Researcher: A phenylalanine on a loop lies at the centre of this site on the target, a hydrogenase maturation protease from Bacillales.

The target sequence is MKILVLGLGNRLMKDDGIGVELVEALLNEKYMDKEIEYAVGETDLNYCLDVIENRQYIIVIDAVMMGKQPGEASVLPLSELVRSKPGLSMHHLHFLDLLHQFGERKQGMLIGIEPFELDFHLGLSKGLKEQFKRILNDVMSILNQYKSN

The starting minibinder, 68 residues long, is GALEVLDDLYAELEDKYDNGEVSEKNYKKLVSAINSAKDIVKEYGDDFDLHEKVIYYLRQMYYEILRQ

Predicted structure:
Amino acid sequence: MKILVLGLGNRLMKDDGIGVELVEALLNEKYMDKEIEYAVGETDLNYCLDVIENRQYIIVIDAVMMGKQPGEASVLPLSELVRSKPGLSMHHLHFLDLLHQFGERKQGMLIGIEPFELDFHLGLSKGLKEQFKRILNDVMSILNQYKSN
Amino acid sequence: GALEVLDDLYAELEDKYDNGEVSEKNYKKLVSAINSAKDIVKEYGDDFDLHEKVIYYLRQMYYEILRQ
């Protein structure tokens, strides 16, 4: 099973960059599995379309506001991502439109990380930086559970 | 340059605020964002790809807030 893990978000909006930072960390730590590929999509819709086009299994990592504590992860099947879902950002809405064009034929999930702060500033908030290693371990655990399916 | 674009956006924001087209809350948010963008451009003065991204996303935020 070939799984694409796609990091989304905007590094210029503090914790909205968490999905990008996590995927880059997974690449740098050489968390290598023959069945998992990683892509840093940021907010580039055309690039994201290109990398998902011929992939059946997509895992998106991004920031979401689901009412949990900052740094907590939520796991949502792609089939449950709709425009009316609370906590969706503006780039989530555009990506969800694209996934509706392909995503009813794609399987996978969203791993959403609750932000501490969302402000125009390059880089993660202090709070998310302090929890980064724990969050990365949580994400790796989720990815391991998914690929055993 | 990038700083000239940011100064122009700031001047536009000041005009809108003076005309009552922007709430004080949103004005403060946008001023903070413009100042952050200027700091990035100054700190990474040779990274023109970054400058373009900063301006692009700042404008997205700016006009989204003005729509509220």

How do they meet?

Modeller: Every structure and binding effect I describe is computed, not measured. That phenylalanine is the target's Phe120, contacted by Ala33, Ser36 and Ala37 on binder helix 2 and Val54, Leu58 and Met61 on helix 3. Nearby, the binder's Tyr57 lies against target Asn10, Leu12 and Thr43. We compare each mutant with the working design, meaning the best so far.

Researcher: How does the binder swap A33P fare against the starting design?

Modeller: It is predicted to fare far worse. Ala33 rests against target Phe120, whereas the proline mutant has no reliable placement. Proline lacks a backbone amide hydrogen and probably distorts helix 2 where it meets the ring.

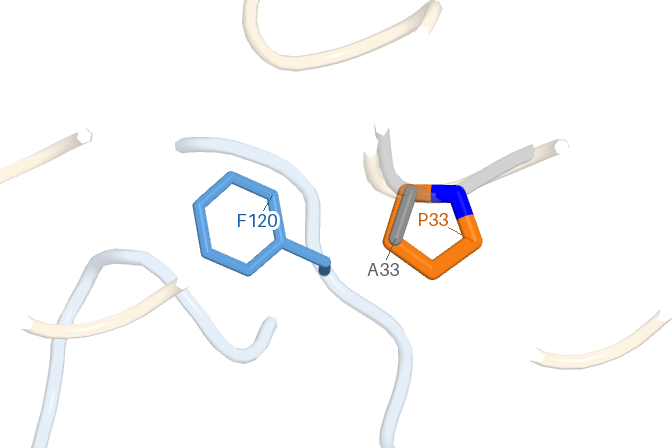
A33P is overlaid on the earlier pose beside Phe120, with the old side chain gray, the new one orange and the target blue. Throughout, dashed lines are the polar contacts of just the one model drawn; a bond that most other predictions lack is treated as absent in the text.

Researcher: Will M61F let the binder engage the target more strongly?

Modeller: Yes, more strongly in the prediction. Met61 touches only target Phe120, while Phe61 also reaches Met13 and Asp119. The broad ring plausibly covers more surface, outweighing a lost contact between binder Tyr44 and target Leu122. M61F enters the working design.

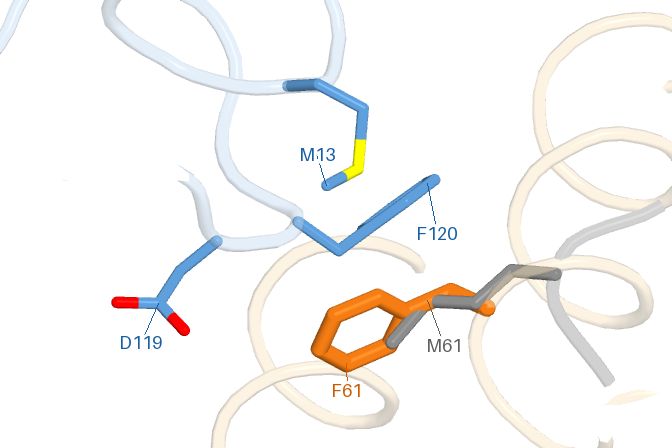
M61F is shown with target Met13, Asp119 and Phe120.

Researcher: Imagine the working design with L58F/F61L. How would its affinity compare?

Modeller: Its predicted affinity is much lower. Position 58 still meets target Phe120, but Leu61 gives up Met13 and Asp119. Elsewhere in the binder, Ala33 leaves Phe120, Ser36 meets it, and Tyr44 regains target Leu122. Crowding at 58 or reduced coverage at 61 could be responsible.

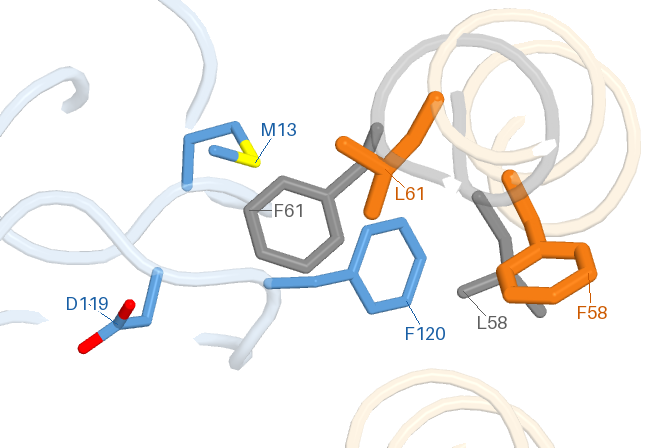
L58F/F61L is shown with target Met13, Asp119 and Phe120.

Researcher: Is complex formation favoured or disfavoured by K29R/Y57T?

Modeller: Favoured, as modelled. Thr57 gives up tyrosine's hydrogen bond to target Thr43 for one to Asn10, keeps Leu12, and adds Met13 and Phe120. Binder Ser36 also gains contact with Phe120. Position 29, on helix 2, only grazes target Asp119 as either lysine or arginine. The smaller threonine may let helix 3 settle closer, though neither swap is tested alone. Both are carried forward.

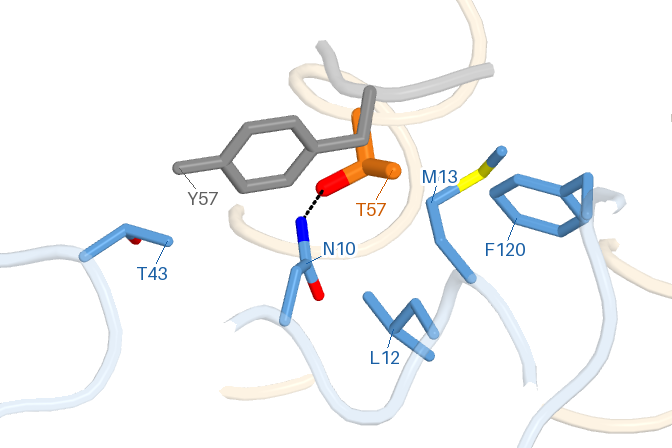
Y57T is shown with target Asn10, Leu12, Met13, Thr43 and Phe120.

Researcher: I only have budget for mutants expected to improve binding. Does A33E qualify?

Modeller: It doesn't; predicted binding falls steeply. Alanine's methyl group sits against target Phe120, and with glutamate no convincing complex forms. A longer, charged side chain probably fits badly beside that nonpolar ring.

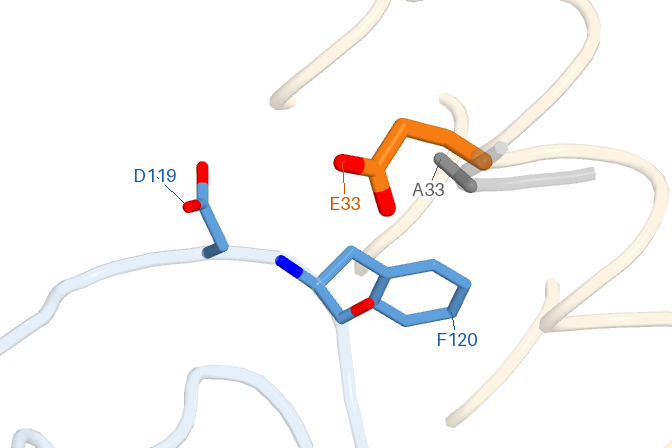
A33E appears beside target Asp119 and Phe120.

Researcher: How does A37S fare against the working design?

Modeller: Worse, according to the prediction. Serine touches target Phe120 just as alanine does, so the contacts don't explain the loss. One possibility is the cost of burying a hydroxyl without a hydrogen-bond partner.

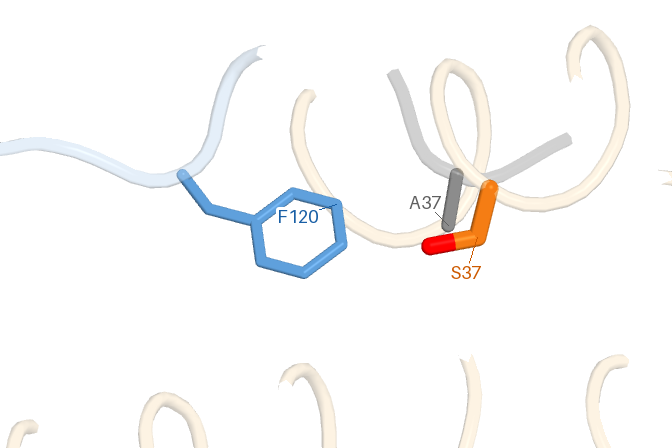
A37S appears beside target Phe120.

Researcher: Will A37L make the binder hold the target more strongly?

Modeller: No, it is expected to hold far less strongly. Ala37 lies against target Phe120, but the leucine mutant finds no dependable binding position. Although leucine is nonpolar, it probably takes up room the ring needs.

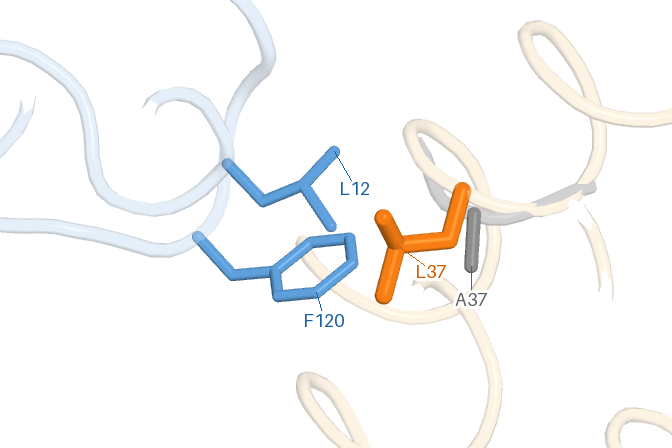
A37L is overlaid on the earlier pose with target Leu12 and Phe120.

Researcher: Suppose the only difference is A33G. How would affinity compare?

Modeller: Computed affinity is higher. Without the methyl group, position 33 hardly brushes target Phe120, while binder Arg29 gains a hydrogen bond to the backbone of target Leu118. Glycine usually costs helix stability, but here the extra room may let the target loop approach helix 2. A33G joins the working design.

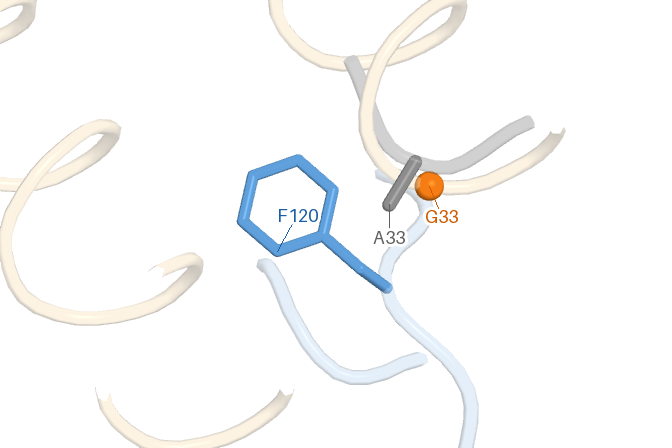
A33G is shown next to target Phe120.

Researcher: Does T57M favour or disfavour the complex?

Modeller: It is predicted to disfavour it. Methionine retains target Leu12 but loses threonine's hydrogen bond to Asn10 and its packing against Met13 and Phe120. This spot seems to suit a compact side chain offering both a hydroxyl and a methyl group.

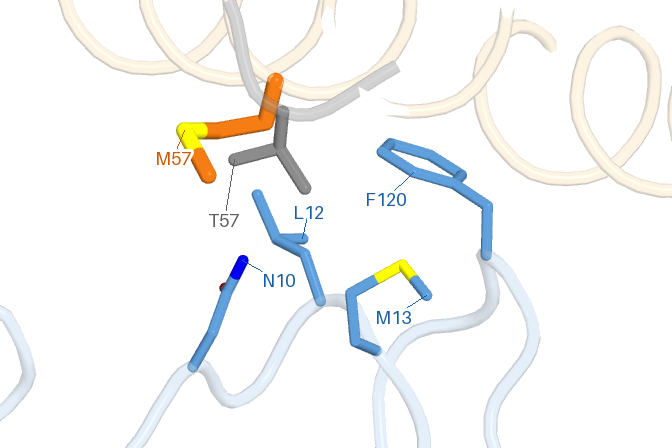
T57M is shown with target Asn10, Leu12, Met13 and Phe120.

Researcher: Would G33F/T57W earn a place in my budget?

Modeller: No; modelled binding drops sharply. In the working design, Gly33 leaves room for target Phe120 and Thr57 bonds to target Asn10. With large rings at both positions, no trustworthy arrangement emerges. Either could obstruct the approach, and their effects can't be separated.

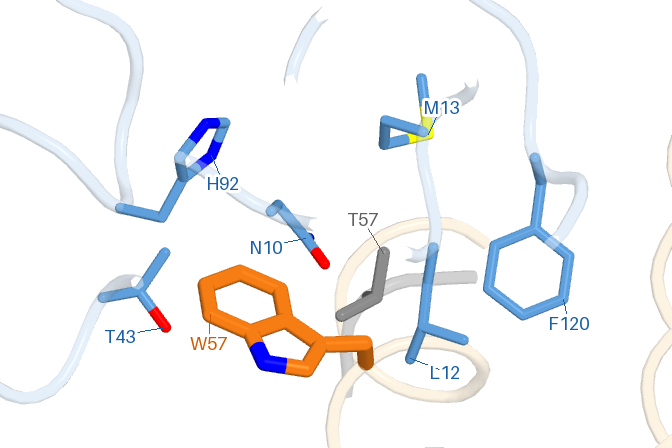
T57W is shown with target Asn10, Leu12, Met13, Thr43, His92 and Phe120.

Researcher: How does the I40L mutant fare?

Modeller: About equally, in the prediction. Ile40, on helix 2, only skims target Leu12, Phe120 and Leu122. Leucine makes fuller contact with the last two without an evident benefit, suggesting that extra packing here counts for little. Ile40 stays.

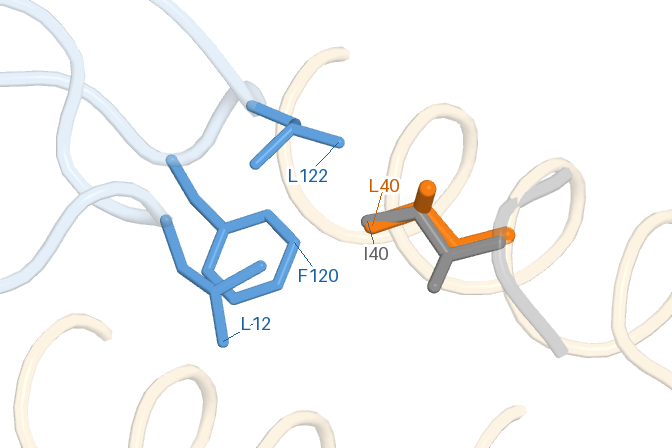
I40L appears with target Leu12, Phe120 and Leu122.

Researcher: Will A37V strengthen engagement with the target?

Modeller: No, predicted engagement is far weaker. Alanine's fit against target Phe120 gives way to a complex too uncertain to interpret. Valine branches close to the backbone, and together with serine and leucine it suggests there is little space beyond a methyl group.

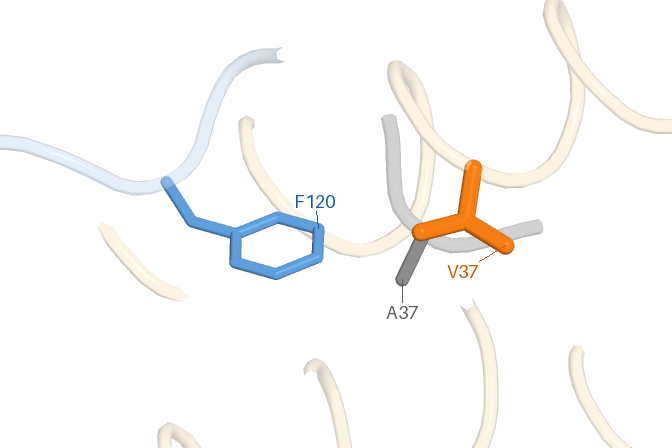
A37V is shown beside target Phe120.

Researcher: Picture a version carrying R29S/L58V. What happens to affinity?

Modeller: It is predicted to be lower. Arg29 bonds to the target's Leu118 backbone and forms a salt bridge with Asp119, while serine makes no lasting contact. Val58 still touches target Phe120, as leucine does, but binder Val54 no longer reaches it. Lost polar contacts and looser packing may both contribute.

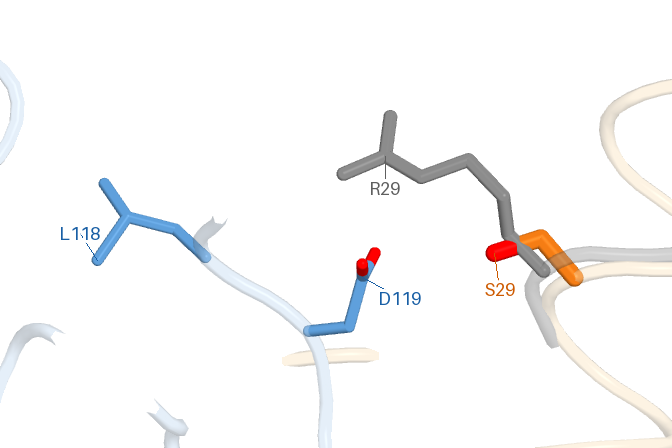
R29S is shown with target Leu118 and Asp119.

Researcher: Is complex formation helped or hindered by R29M/F61E?

Modeller: Strongly hindered, as computed, with no credible bound arrangement. Methionine cannot reproduce arginine's polar links to target Leu118 and Asp119. Glutamate replaces the ring covering target Met13, Asp119 and Phe120 with a charge that Asp119 may repel. Either swap could do the damage.

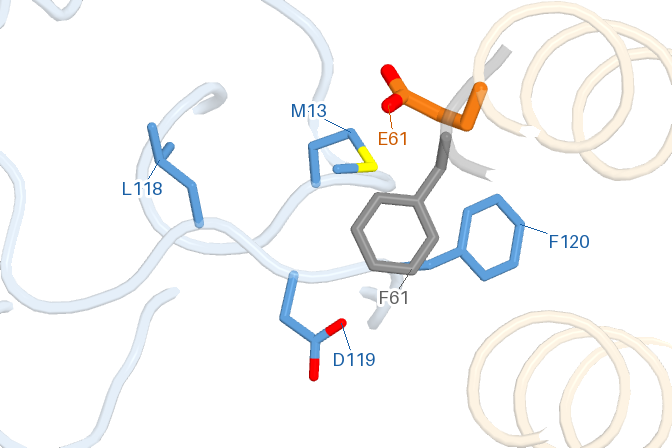
F61E is shown with target Met13, Leu118, Asp119 and Phe120.

Researcher: Does F61Y qualify as an improvement worth paying for?

Modeller: It doesn't; predicted binding is about flat. Tyrosine preserves the ring's contacts with target Met13, Asp119 and Phe120 and adds a hydrogen bond to Asp119. However, binder Arg29 loses its bond to the target's Leu118 backbone, so gain and loss may cancel. Phe61 stays.

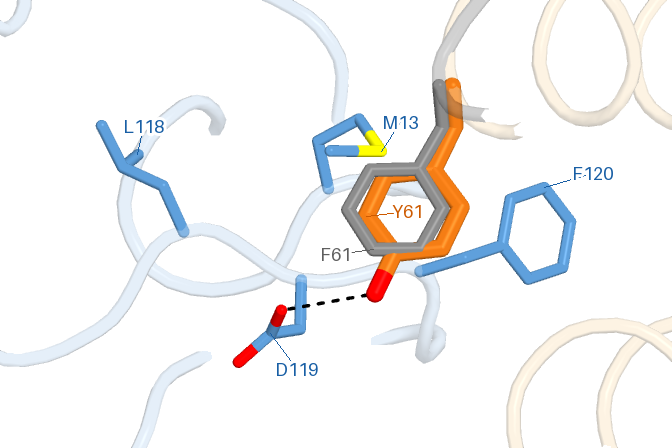
F61Y appears with target Met13, Leu118, Asp119 and Phe120.

Researcher: How does S36D fare by comparison?

Modeller: It is expected to fare much the same. Ser36 lies against target Phe120 and His121; aspartate keeps the former contact and hydrogen-bonds to the histidine. The new bond may only repay the cost of drawing a charged group out of water. Ser36 is retained.

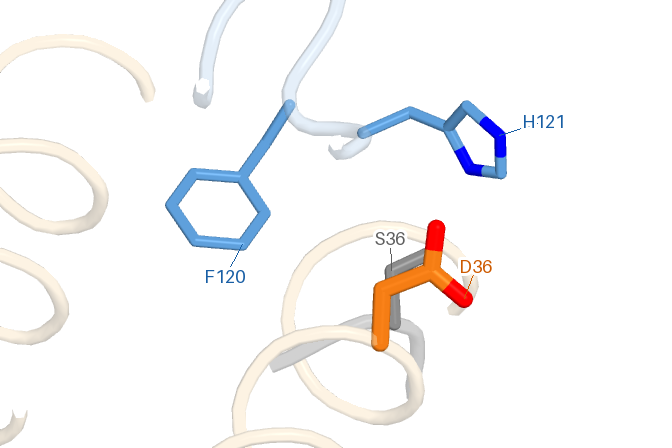
S36D appears with target Phe120 and His121.

Researcher: Will the binder engage more strongly with R29G?

Modeller: No, less strongly, as modelled. Glycine loses both the hydrogen bond to target Leu118 and the salt bridge with Asp119, and makes no stable contact instead. This single swap suggests that arginine's reach matters, although glycine may also loosen the helix.

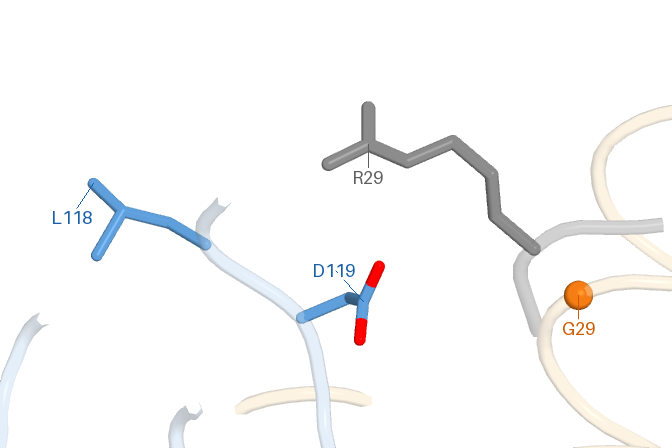
R29G is shown beside target Leu118 and Asp119.

Researcher: Imagine changing only L58V/F61A. How would affinity compare?

Modeller: Predicted affinity is far lower. Leu58 and Phe61 both press against target Phe120, with Phe61 extending to Met13 and Asp119. Shrinking both leaves the binder's placement uncertain, probably because too much nonpolar surface disappears. Neither swap can be blamed alone.

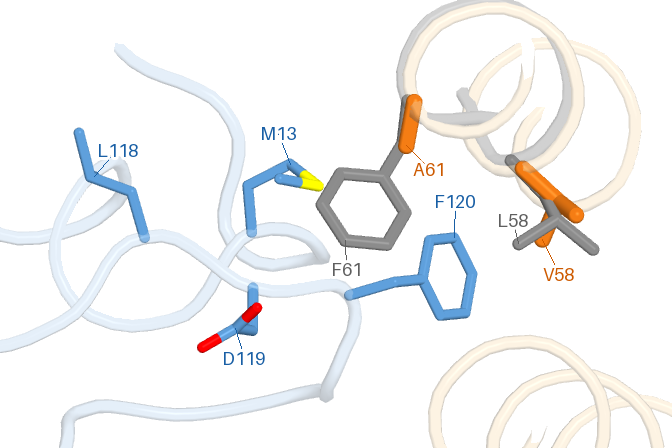
L58V/F61A is overlaid on the earlier pose with target Met13, Leu118, Asp119 and Phe120.

Researcher: Which design comes out best overall?

Modeller: The one carrying K29R/A33G/Y57T/M61F. It is predicted to bind far better than the start, and its interface is modelled with confidence.

Its sequence is GALEVLDDLYAELEDKYDNGEVSEKNYKRLVSGINSAKDIVKEYGDDFDLHEKVIYTLRQFYYEILRQ

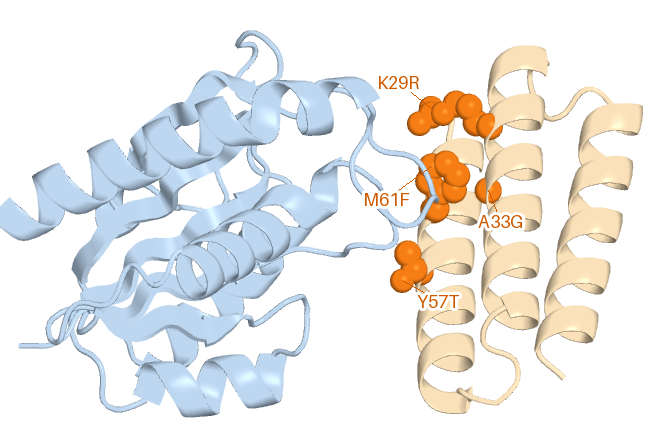
The whole final complex has the target in pale blue and the binder in pale orange, with side chains that differ from the start as orange spheres.

Researcher: What does this target want from a binder?

Modeller: The predictions favour a pocket for target Phe120, with very small residues on helix 2 and larger nonpolar ones on helix 3. That means Gly33 and Ala37 on one side, and Val54, Leu58 and an aromatic ring at 61 on the other. Phenylalanine and tyrosine serve about equally there, both reaching target Met13 and Asp119.

Around the pocket, they favour a compact Thr57 that hydrogen-bonds to target Asn10, and a long, positive Arg29 that reaches the target's Leu118 backbone and Asp119. Binder positions 36 and 40 tolerate aspartate and leucine respectively, without a clear gain.

They argue against proline, negative charge or bulk at 33, anything larger than alanine at 37, methionine at 57, and stripping away the side chain at 29. Every mutant that gives up the ring at 61 is also predicted to bind far worse, though each carries a second swap.